Side-chain changes in a nanobody designed against a Ferrimicrobium biotin ligase

The target is biotin--[biotin carboxyl-carrier protein] ligase from Ferrimicrobium.

Target sequence: MDSTTPWRIILLDETESTNRTMIDRFARISLERLVVVADHQVAGRGRRGRSFYDIPRSGLACSVLVHLPRQAAINLLPLAVANAAVLAVRALGASGIVLKWPNDLMVGGGKLGGILVDGSFDGTTYQGVLGLGLNLTATPTLVDGRTLSRLIDTLDGYTGEDFFLLRDTLLLNYLRELNDQILRLLEGRTESVLASYREFSSTLGRQVRILRPEGEVIGLAEDVDQEGCLVVKTVSGRIALHVGDVEHLGVVGDL

Starting nanobody, numbered sequentially: EVQLVESGGGQVETGGSLRLSCQASGSISRIDLMAWFRQRPGKEREFVATIIIEFDLTTYGSSVKGRFTISRDNAKSTVYLQMNSLKPEDTAVYYCYAFTRGRRSWGQGTQVTVSS

Co-folded model of the target and the binder:
């Protein structure tokens, strides 16, 4: 991905999901660096098929189309997106933004937003659709009743009247940071991406319970490895996990 | 380090037009986004329009969409707000805003008065 190639941004009033819109309408016919941004997602999807009900003009809902060569460290894409999102909100002056493995941005013990990466290989090229949802001036309704947070509560000098200013400033910061993170993956600088993720993590160093279809894992979250897996030390030894719903044991802000 | 000076305010009749200018000084290559806000008497500041400089991407507040247009002239380091079909409710002090390298800058404001 060439860092000098401009992003082409498509604004939508409403869609079911920006990732689905990208996949269905644009990904098959475009080689461009495309971004789909929606003012309202009516059926937004989280990781593992979970659903959101978005409030119009209350958050950033965007999807970015990328094309990466086979040798890129694609397993680290979700971490690269997460790093970019943290850096983007910090550039607005926000503090206390952390990452909860695997795909959640958190502040003040509540979920600020989430990440969803869809992708496929087409021969030797990976096509990724990188979804990001962040609560800015209001929070959506989540099916599971989790505590939610808003970015505006972490910032000085913004009101609810500033939604579009906040959204567009954040989008700009995010796209710049995302471009930098992806460039690191293209150049083989995977440890740089991992180091940033570890710095931002609120999960590492904590006792965790991780729920998966295969069953529950309890242990100490020690690291994130070169495959983007969470390394958990259990009573039976170390296990590397690709996915799961994480509960921080004895930590404020878990549901 | 970015200074913003608004101009072009004044008095205009309902249905008229006015063009505001915001001239930026300092390092223009570092300006990421520019915007217009307004403050009506006794009201909180209200978003009017933004432009992301790099993408030429514009966004408008619902009360002005279709009537106002934000634009830029990079050669003159200037952002404009073209205001058409003006109403008495558009009477306000209009402020220019810039975001650059994580910093927010505000102009001093220019008065727009729309008479019945």
């Amino acid at each position: 991905m060439d860092s000098t190639t401009p992003w082409r941004i498509i604004l939508l009033d409403e869609t079911e999901s920006t990732n689905r819109t990208m996949i269905d309408r644009f990904a098959r016919i475009s080689l461009e660096r495309l971004v789909v941004v929606a003012d309202h997602q009516v059926a937004g999807r989280g990781r593992r098929g979970r659903s959101f009900y978005d409030i119009p003009r209350s958050g950033l809902a965007c999807s970015v189309l990328v094309h990466l060569p086979r040798q890129a460290a694609i397993n680290l894409l979700p971490l690269a997106v997460a790093n970019a999102a943290v850096l983007a909100v910090r550039a607005l002056g926000a503090s206390g933004i952390v990452l909860k493995w695997p795909n959640d941005l958190m502040v003040g013990g509540g979920k600020l937003g989430g990440i969803l990466v869809d992708g496929s290989f087409d021969g030797t090229t990976y096509q990724g659709v990188l979804g990001l949802g962040l609560n800015l001036t209001a929070t959506p309704t989540l099916v599971d009743g989790r505590t939610l947070s808003r970015l505006i509560d972490t910032l000085d000098g913004y009101t609810g009247e500033d939604f579009f200013l906040l959204r567009d400033t954040l989008l700009l910061n995010y796209l710049r940071e995302l471009n930098d993170q992806i460039l690191r993956l293209l150049e083989g600088r995977t440890e740089s991406v991992l180091a940033s993720y570890r710095e931002f993590s609120s999960t590492l160093g904590r006792q965790v319970r991780i729920l998966r279809p295969e069953g529950e894992v309890i242990g100490l979250a020690e690291d994130v490895d070169q495959e983007g897996c969470l390394v958990v030390k259990t009573v039976s030894g170390r296990i590397a996990l690709h996915v799961g719903d994480v509960e921080h044991l004895g930590v404020v802000g878990d549901l | 380090e970015v200074q913003l000076v608004e101009s072009g305010g004044g008095q205009v009749e309902t249905g008229g037009s006015l063009r505001l200018s915001c001239q930026a000084s300092g390092s223009i290559s570092r300006i990421d986004l520019m915007a217009w806000f307004r403050q009506r008497p006794g009201k909180e500041r209200e978003f009017v329009a933004t432009i992301i400089i790099e993408f030429d991407l514009t966004t408008y507040g619902s009360s002005v969409k279709g009537r106002f247009t934000i634009s830029r002239d990079n050669a003159k380091s200037t952002v404009y707000l073209q205001m058409n079909s003006l109403k008495p409710e558009d009477t306000a002090v209009y402020y220019c805003y810039a975001f650059t390298r994580g910093r927010r800058s505000w102009g001093q404001g220019t008065q727009v008065t729309v008479s019945s």

All structures and effects on binding are computed predictions, not measurements.

Applied to the starting design, which is the initial parent sequence, T50V+Y97K is predicted to be binding-neutral. In the binder's CDR2, both threonine and the similarly sized valine at position 50 only graze target L165 and D168. In CDR3, Y97 rests against target L165, whereas lysine finds no lasting partner. Binder L33 and F47 also lose target L165, and binder L57 loses target L11, while binder F99 gains L165. This repacking may offset the loss of the ring. Neither change is kept.

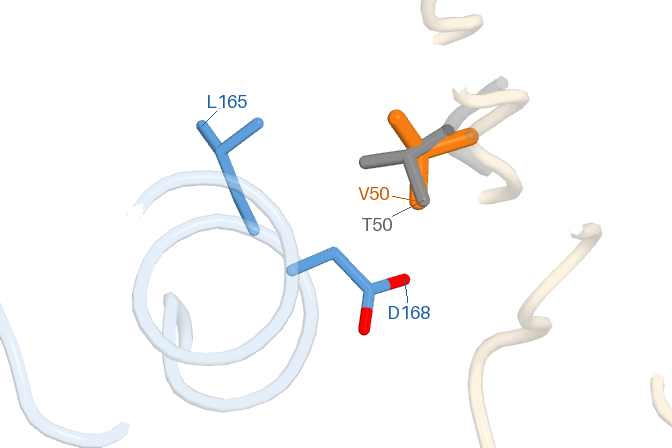
T50V beside target L165 and D168, with the old side chain in gray, the new one in orange and target residues in blue. Here and below, any dashes link polar atoms that lie close in one sampled model; the description keeps to bonds found in a majority of the models.

The T59M+F99N variant rates as a predicted loser for binding, by a wide margin. In the parent sequence, CDR2 residue T59 lies against target F164 and hydrogen-bonds to D168, while CDR3 residue F99 covers target L92 and T169. The variant cannot be placed reliably on the target, so its contacts are unknown. Methionine lacks the hydroxyl and asparagine lacks the hydrophobic ring, and either loss could be responsible. The parent sequence stands.

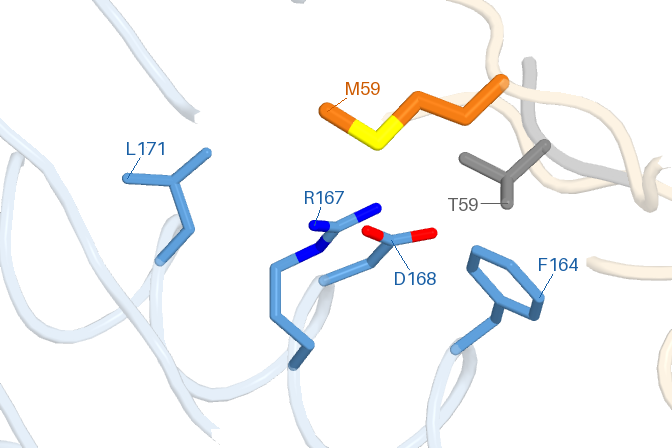
T59M with target F164, R167, D168 and L171.

Y97F is likely, relative to the parent sequence, to be neutral for predicted binding. Phenylalanine keeps the contact with target L165, suggesting that the tyrosine hydroxyl adds little here. Elsewhere, binder R104 gains target G157 and binder F47 loses target L165. Y97 is retained.

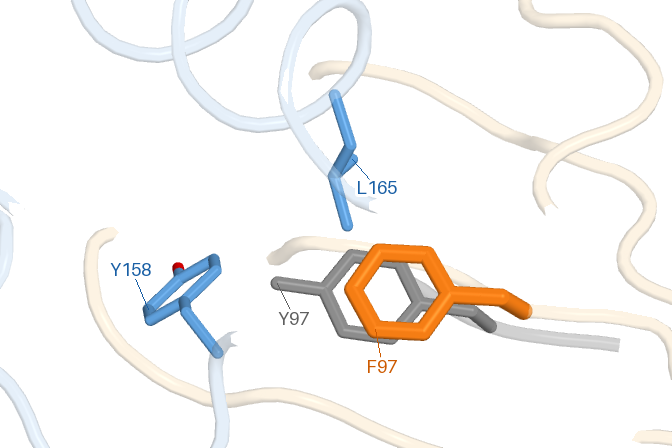
Y97F with target Y158 and L165.

In terms of computed binding, the L33F+R104V variant is severely impaired. L33 in CDR1 sits against target L165, D168 and T169, and R104 in CDR3 hydrogen-bonds to the backbone of target D156 while lying along Y158. No dependable complex emerges for the variant, which is discarded. Phenylalanine may crowd the target helix, and valine can match neither the reach nor the side-chain hydrogen bonding of arginine, but the effects cannot be separated.

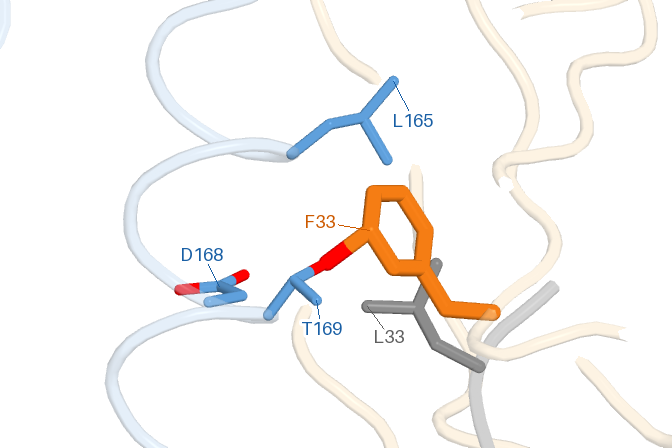
L33F with target L165, D168 and T169.

The F55Y change seems to help predicted binding. F55 in CDR2 contacts a hydrophobic patch formed by target W7, I9, L172 and L175, whereas tyrosine holds only W7 and I9. The contacts therefore do not explain the gain. One possibility is that a partly exposed site suits an aromatic ring with a polar tip. F55Y enters the parent sequence.

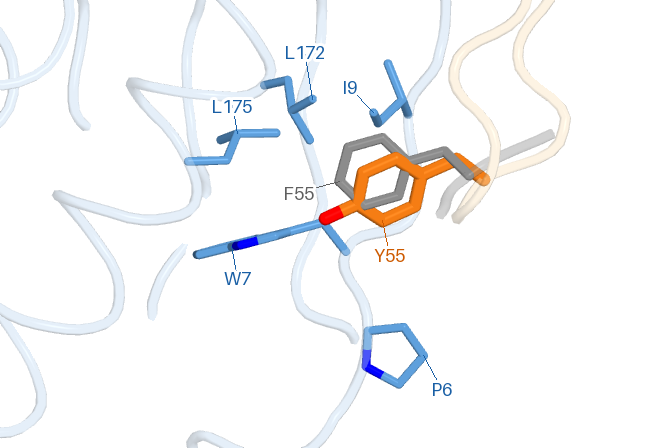
F55Y with target P6, W7, I9, L172 and L175.

If Y55H+Y97E is engineered into this binder, the target is expected to find it a much looser partner. The parent tyrosines meet target W7 and I9 from position 55 and target L165 from position 97, while the variant's placement is uncertain. Histidine offers a smaller, more polar ring, and glutamate brings negative charge toward a surface bearing target D162 and D168. The earlier tolerance of lysine at 97 need not extend to an acid, so either change may contribute. Both are dropped.

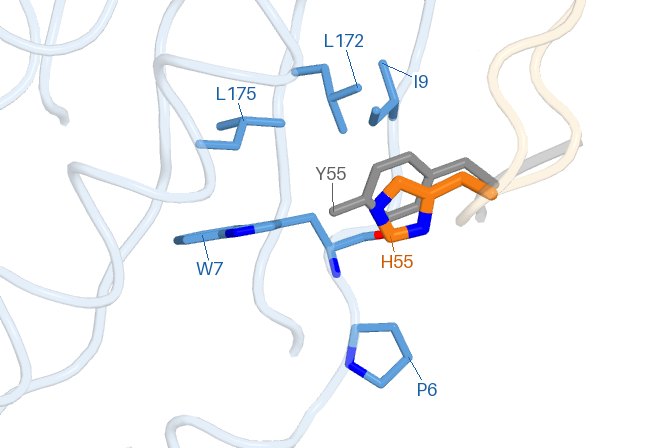
Y55H, overlaid on the parent's pose, with target P6, W7, I9, L172 and L175.

Applied to the parent sequence, L57F strongly disfavors modelled binding. L57 in CDR2 nestles against I9 on a target strand, and with phenylalanine the binder has no well-defined position. Since both side chains are hydrophobic, the larger, rigid ring probably fits this site poorly. Leucine stays.

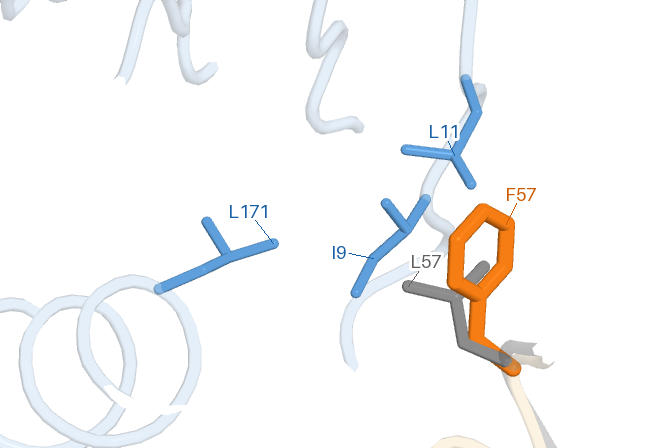
L57F, overlaid on the parent's pose, with target I9, L11 and L171.

T58I can be called neutral for predicted binding. This CDR2 position only brushes target L11 as either threonine or isoleucine, so the added hydrophobic surface apparently has little to bury against. The change is not carried forward.

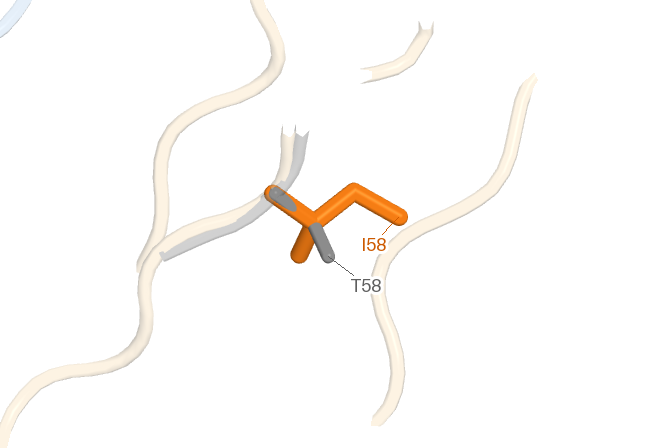
T58I, with no target residue near enough to be drawn.

L33W+Y55K is predicted, relative to the parent sequence, to be highly detrimental to binding. Binder L33 contacts target L165, D168 and T169, and binder Y55 contacts target W7 and I9, but the variant gives no trustworthy arrangement to compare. Tryptophan may be too bulky for the helix face, while lysine replaces a ring with a charge beside nonpolar residues. Neither effect is isolated, and the variant is set aside.

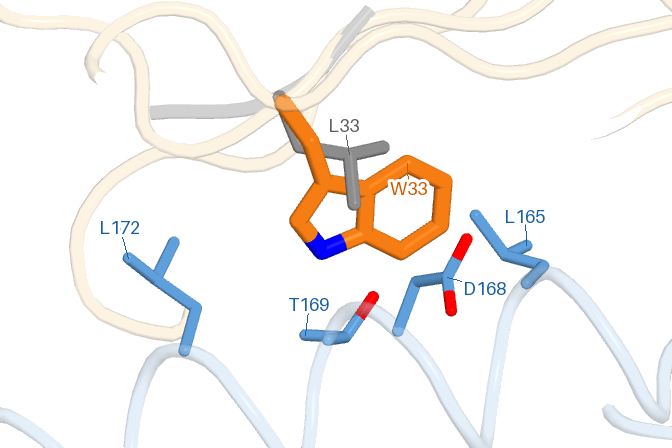
L33W, overlaid on the parent's pose, with target L165, D168, T169 and L172.

For modelled binding, the D32S+T58F variant is greatly impaired. D32 in CDR1 touches target L172 and forms a salt bridge with target R176. Serine keeps the L172 contact but loses the bridge. F58, like the threonine it replaces, scarcely reaches target L11, and binder Y55 gains target L175. The lost charge pair is the most evident explanation, although a cost from the larger residue at 58 cannot be excluded. The parent sequence is unchanged.

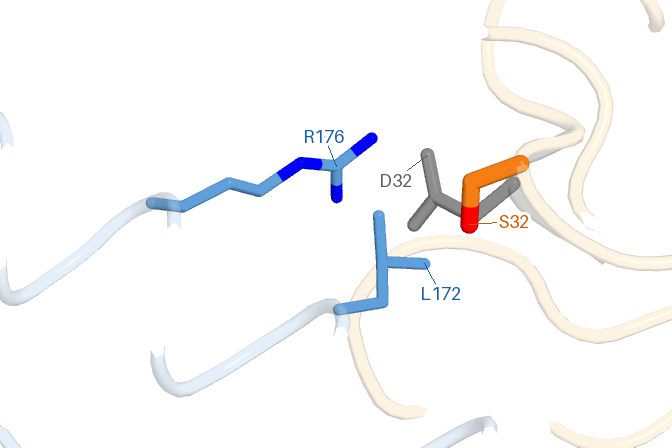
D32S with target L172 and R176.

The T59W change seems to hurt predicted binding badly. Binder T59 combines packing against target F164 with a hydrogen bond to target D168, and the tryptophan variant settles into no reliable binding geometry. An indole probably cannot fit the same space or reproduce that bond. Together with the earlier variant containing methionine, this suggests a preference for a small polar side chain, and T59 is kept.

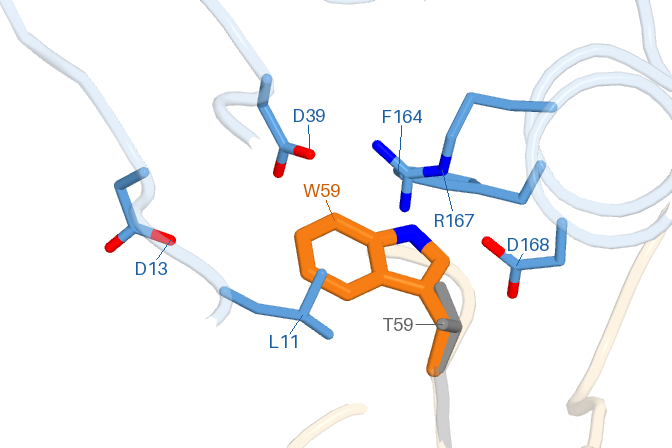
T59W, overlaid on the parent's pose, with target L11, D13, D39, F164, R167 and D168.

If R30W+F99I is introduced, the target is expected to find the binder an essentially unchanged partner. Position 30 in CDR1 makes no persistent contact with either side chain. At position 99, isoleucine keeps target T169 but lacks the L92 contact seen with phenylalanine, while binder Y55 picks up target L172 and L175. An aliphatic residue thus appears tolerable at 99, at least in this combination. Neither change is adopted.

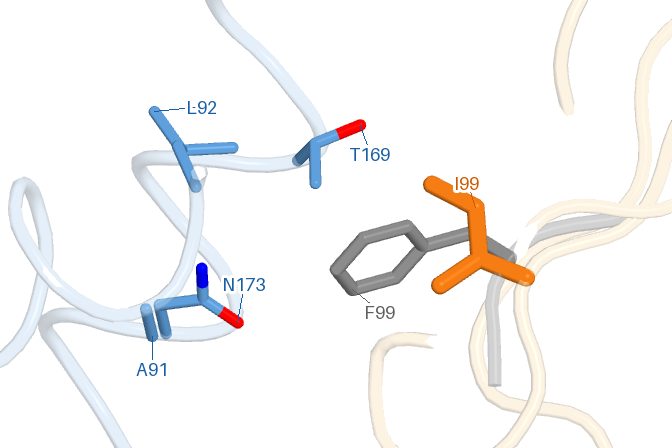
F99I with target A91, L92, T169 and N173.

Applied to the parent sequence, L33I favors predicted binding. Leucine spans target L165, D168 and T169, whereas isoleucine retains only T169, so added contact does not account for the result. A side chain branched nearer the backbone may sit more comfortably against the helix or steady CDR1. That reading agrees with the poor results for variants carrying large aromatics here. L33I joins F55Y in the parent sequence.

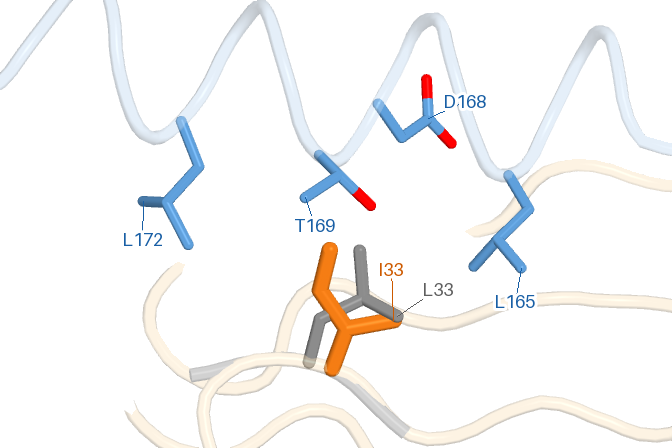
L33I with target L165, D168, T169 and L172.

I33V+F99Y rates as a predicted winner for binding. Valine preserves both the beta branch and the contact with target T169. F99 touches only target T169 in the current parent, whereas Y99 lies against L92 and T169 and hydrogen-bonds to target N173 and the backbone of target A91. These bonds are a plausible source of the gain, since tyrosine adds a hydroxyl to the same ring, but neither change is tested alone. Both are carried forward.

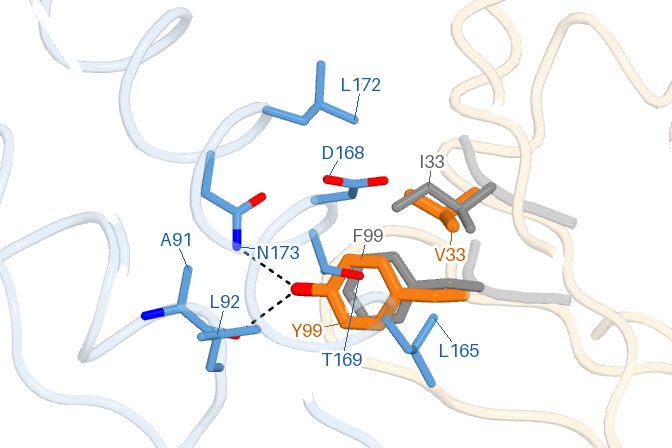
I33V+F99Y with target A91, L92, L165, D168, T169, L172 and N173.

The best design overall carries L33V+F55Y+F99Y relative to the start. It is predicted to bind far better than the starting nanobody, and its interface is modelled with confidence.

Final sequence: EVQLVESGGGQVETGGSLRLSCQASGSISRIDVMAWFRQRPGKEREFVATIIIEYDLTTYGSSVKGRFTISRDNAKSTVYLQMNSLKPEDTAVYYCYAYTRGRRSWGQGTQVTVSS

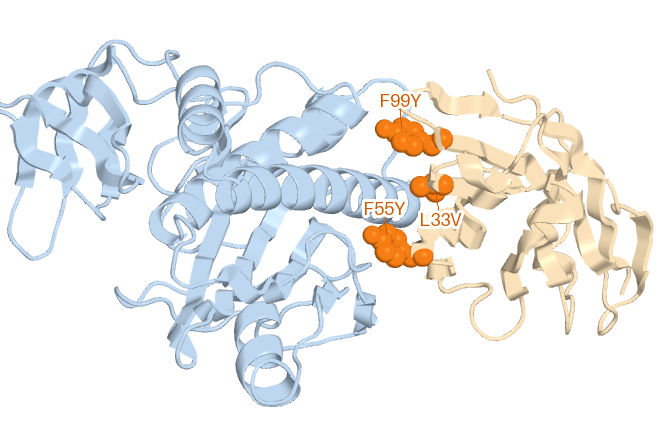
The final complex, with the target in pale blue, the binder in pale orange and the side chains of L33V+F55Y+F99Y as orange spheres.

The predictions favor a binder that covers the target helix from F164 to R176 with closely fitted hydrophobic side chains flanked by polar anchors. On the binder, they favor a compact beta-branched residue at 33, tyrosine at 55 against target W7 and I9, leucine at 57 against the target strand, and threonine at 59 to bond with target D168. Tyrosine at 99, favored together with valine at 33, reaches target A91 and N173. An acid at 32 appears worth keeping for its pairing with target R176, as does binder R104 at the target's D156 to Y158 loop, though the evidence for both comes from paired changes. The final model also packs binder F37 and F47 against target L165 and binder I52 against target L172, and pairs binder R45, E54 and K65 with target D162, R176 and D13, respectively. None of these binder positions is varied.

Binder positions 30, 50, 58 and 97 accept some substitutions without predicted benefit. The predictions most clearly disfavor large aromatics at 57 and 59. Less directly, through paired changes, they argue against bulky rings at 33, removal of the acid at 32, histidine or lysine at 55, glutamate at 97 and asparagine at 99.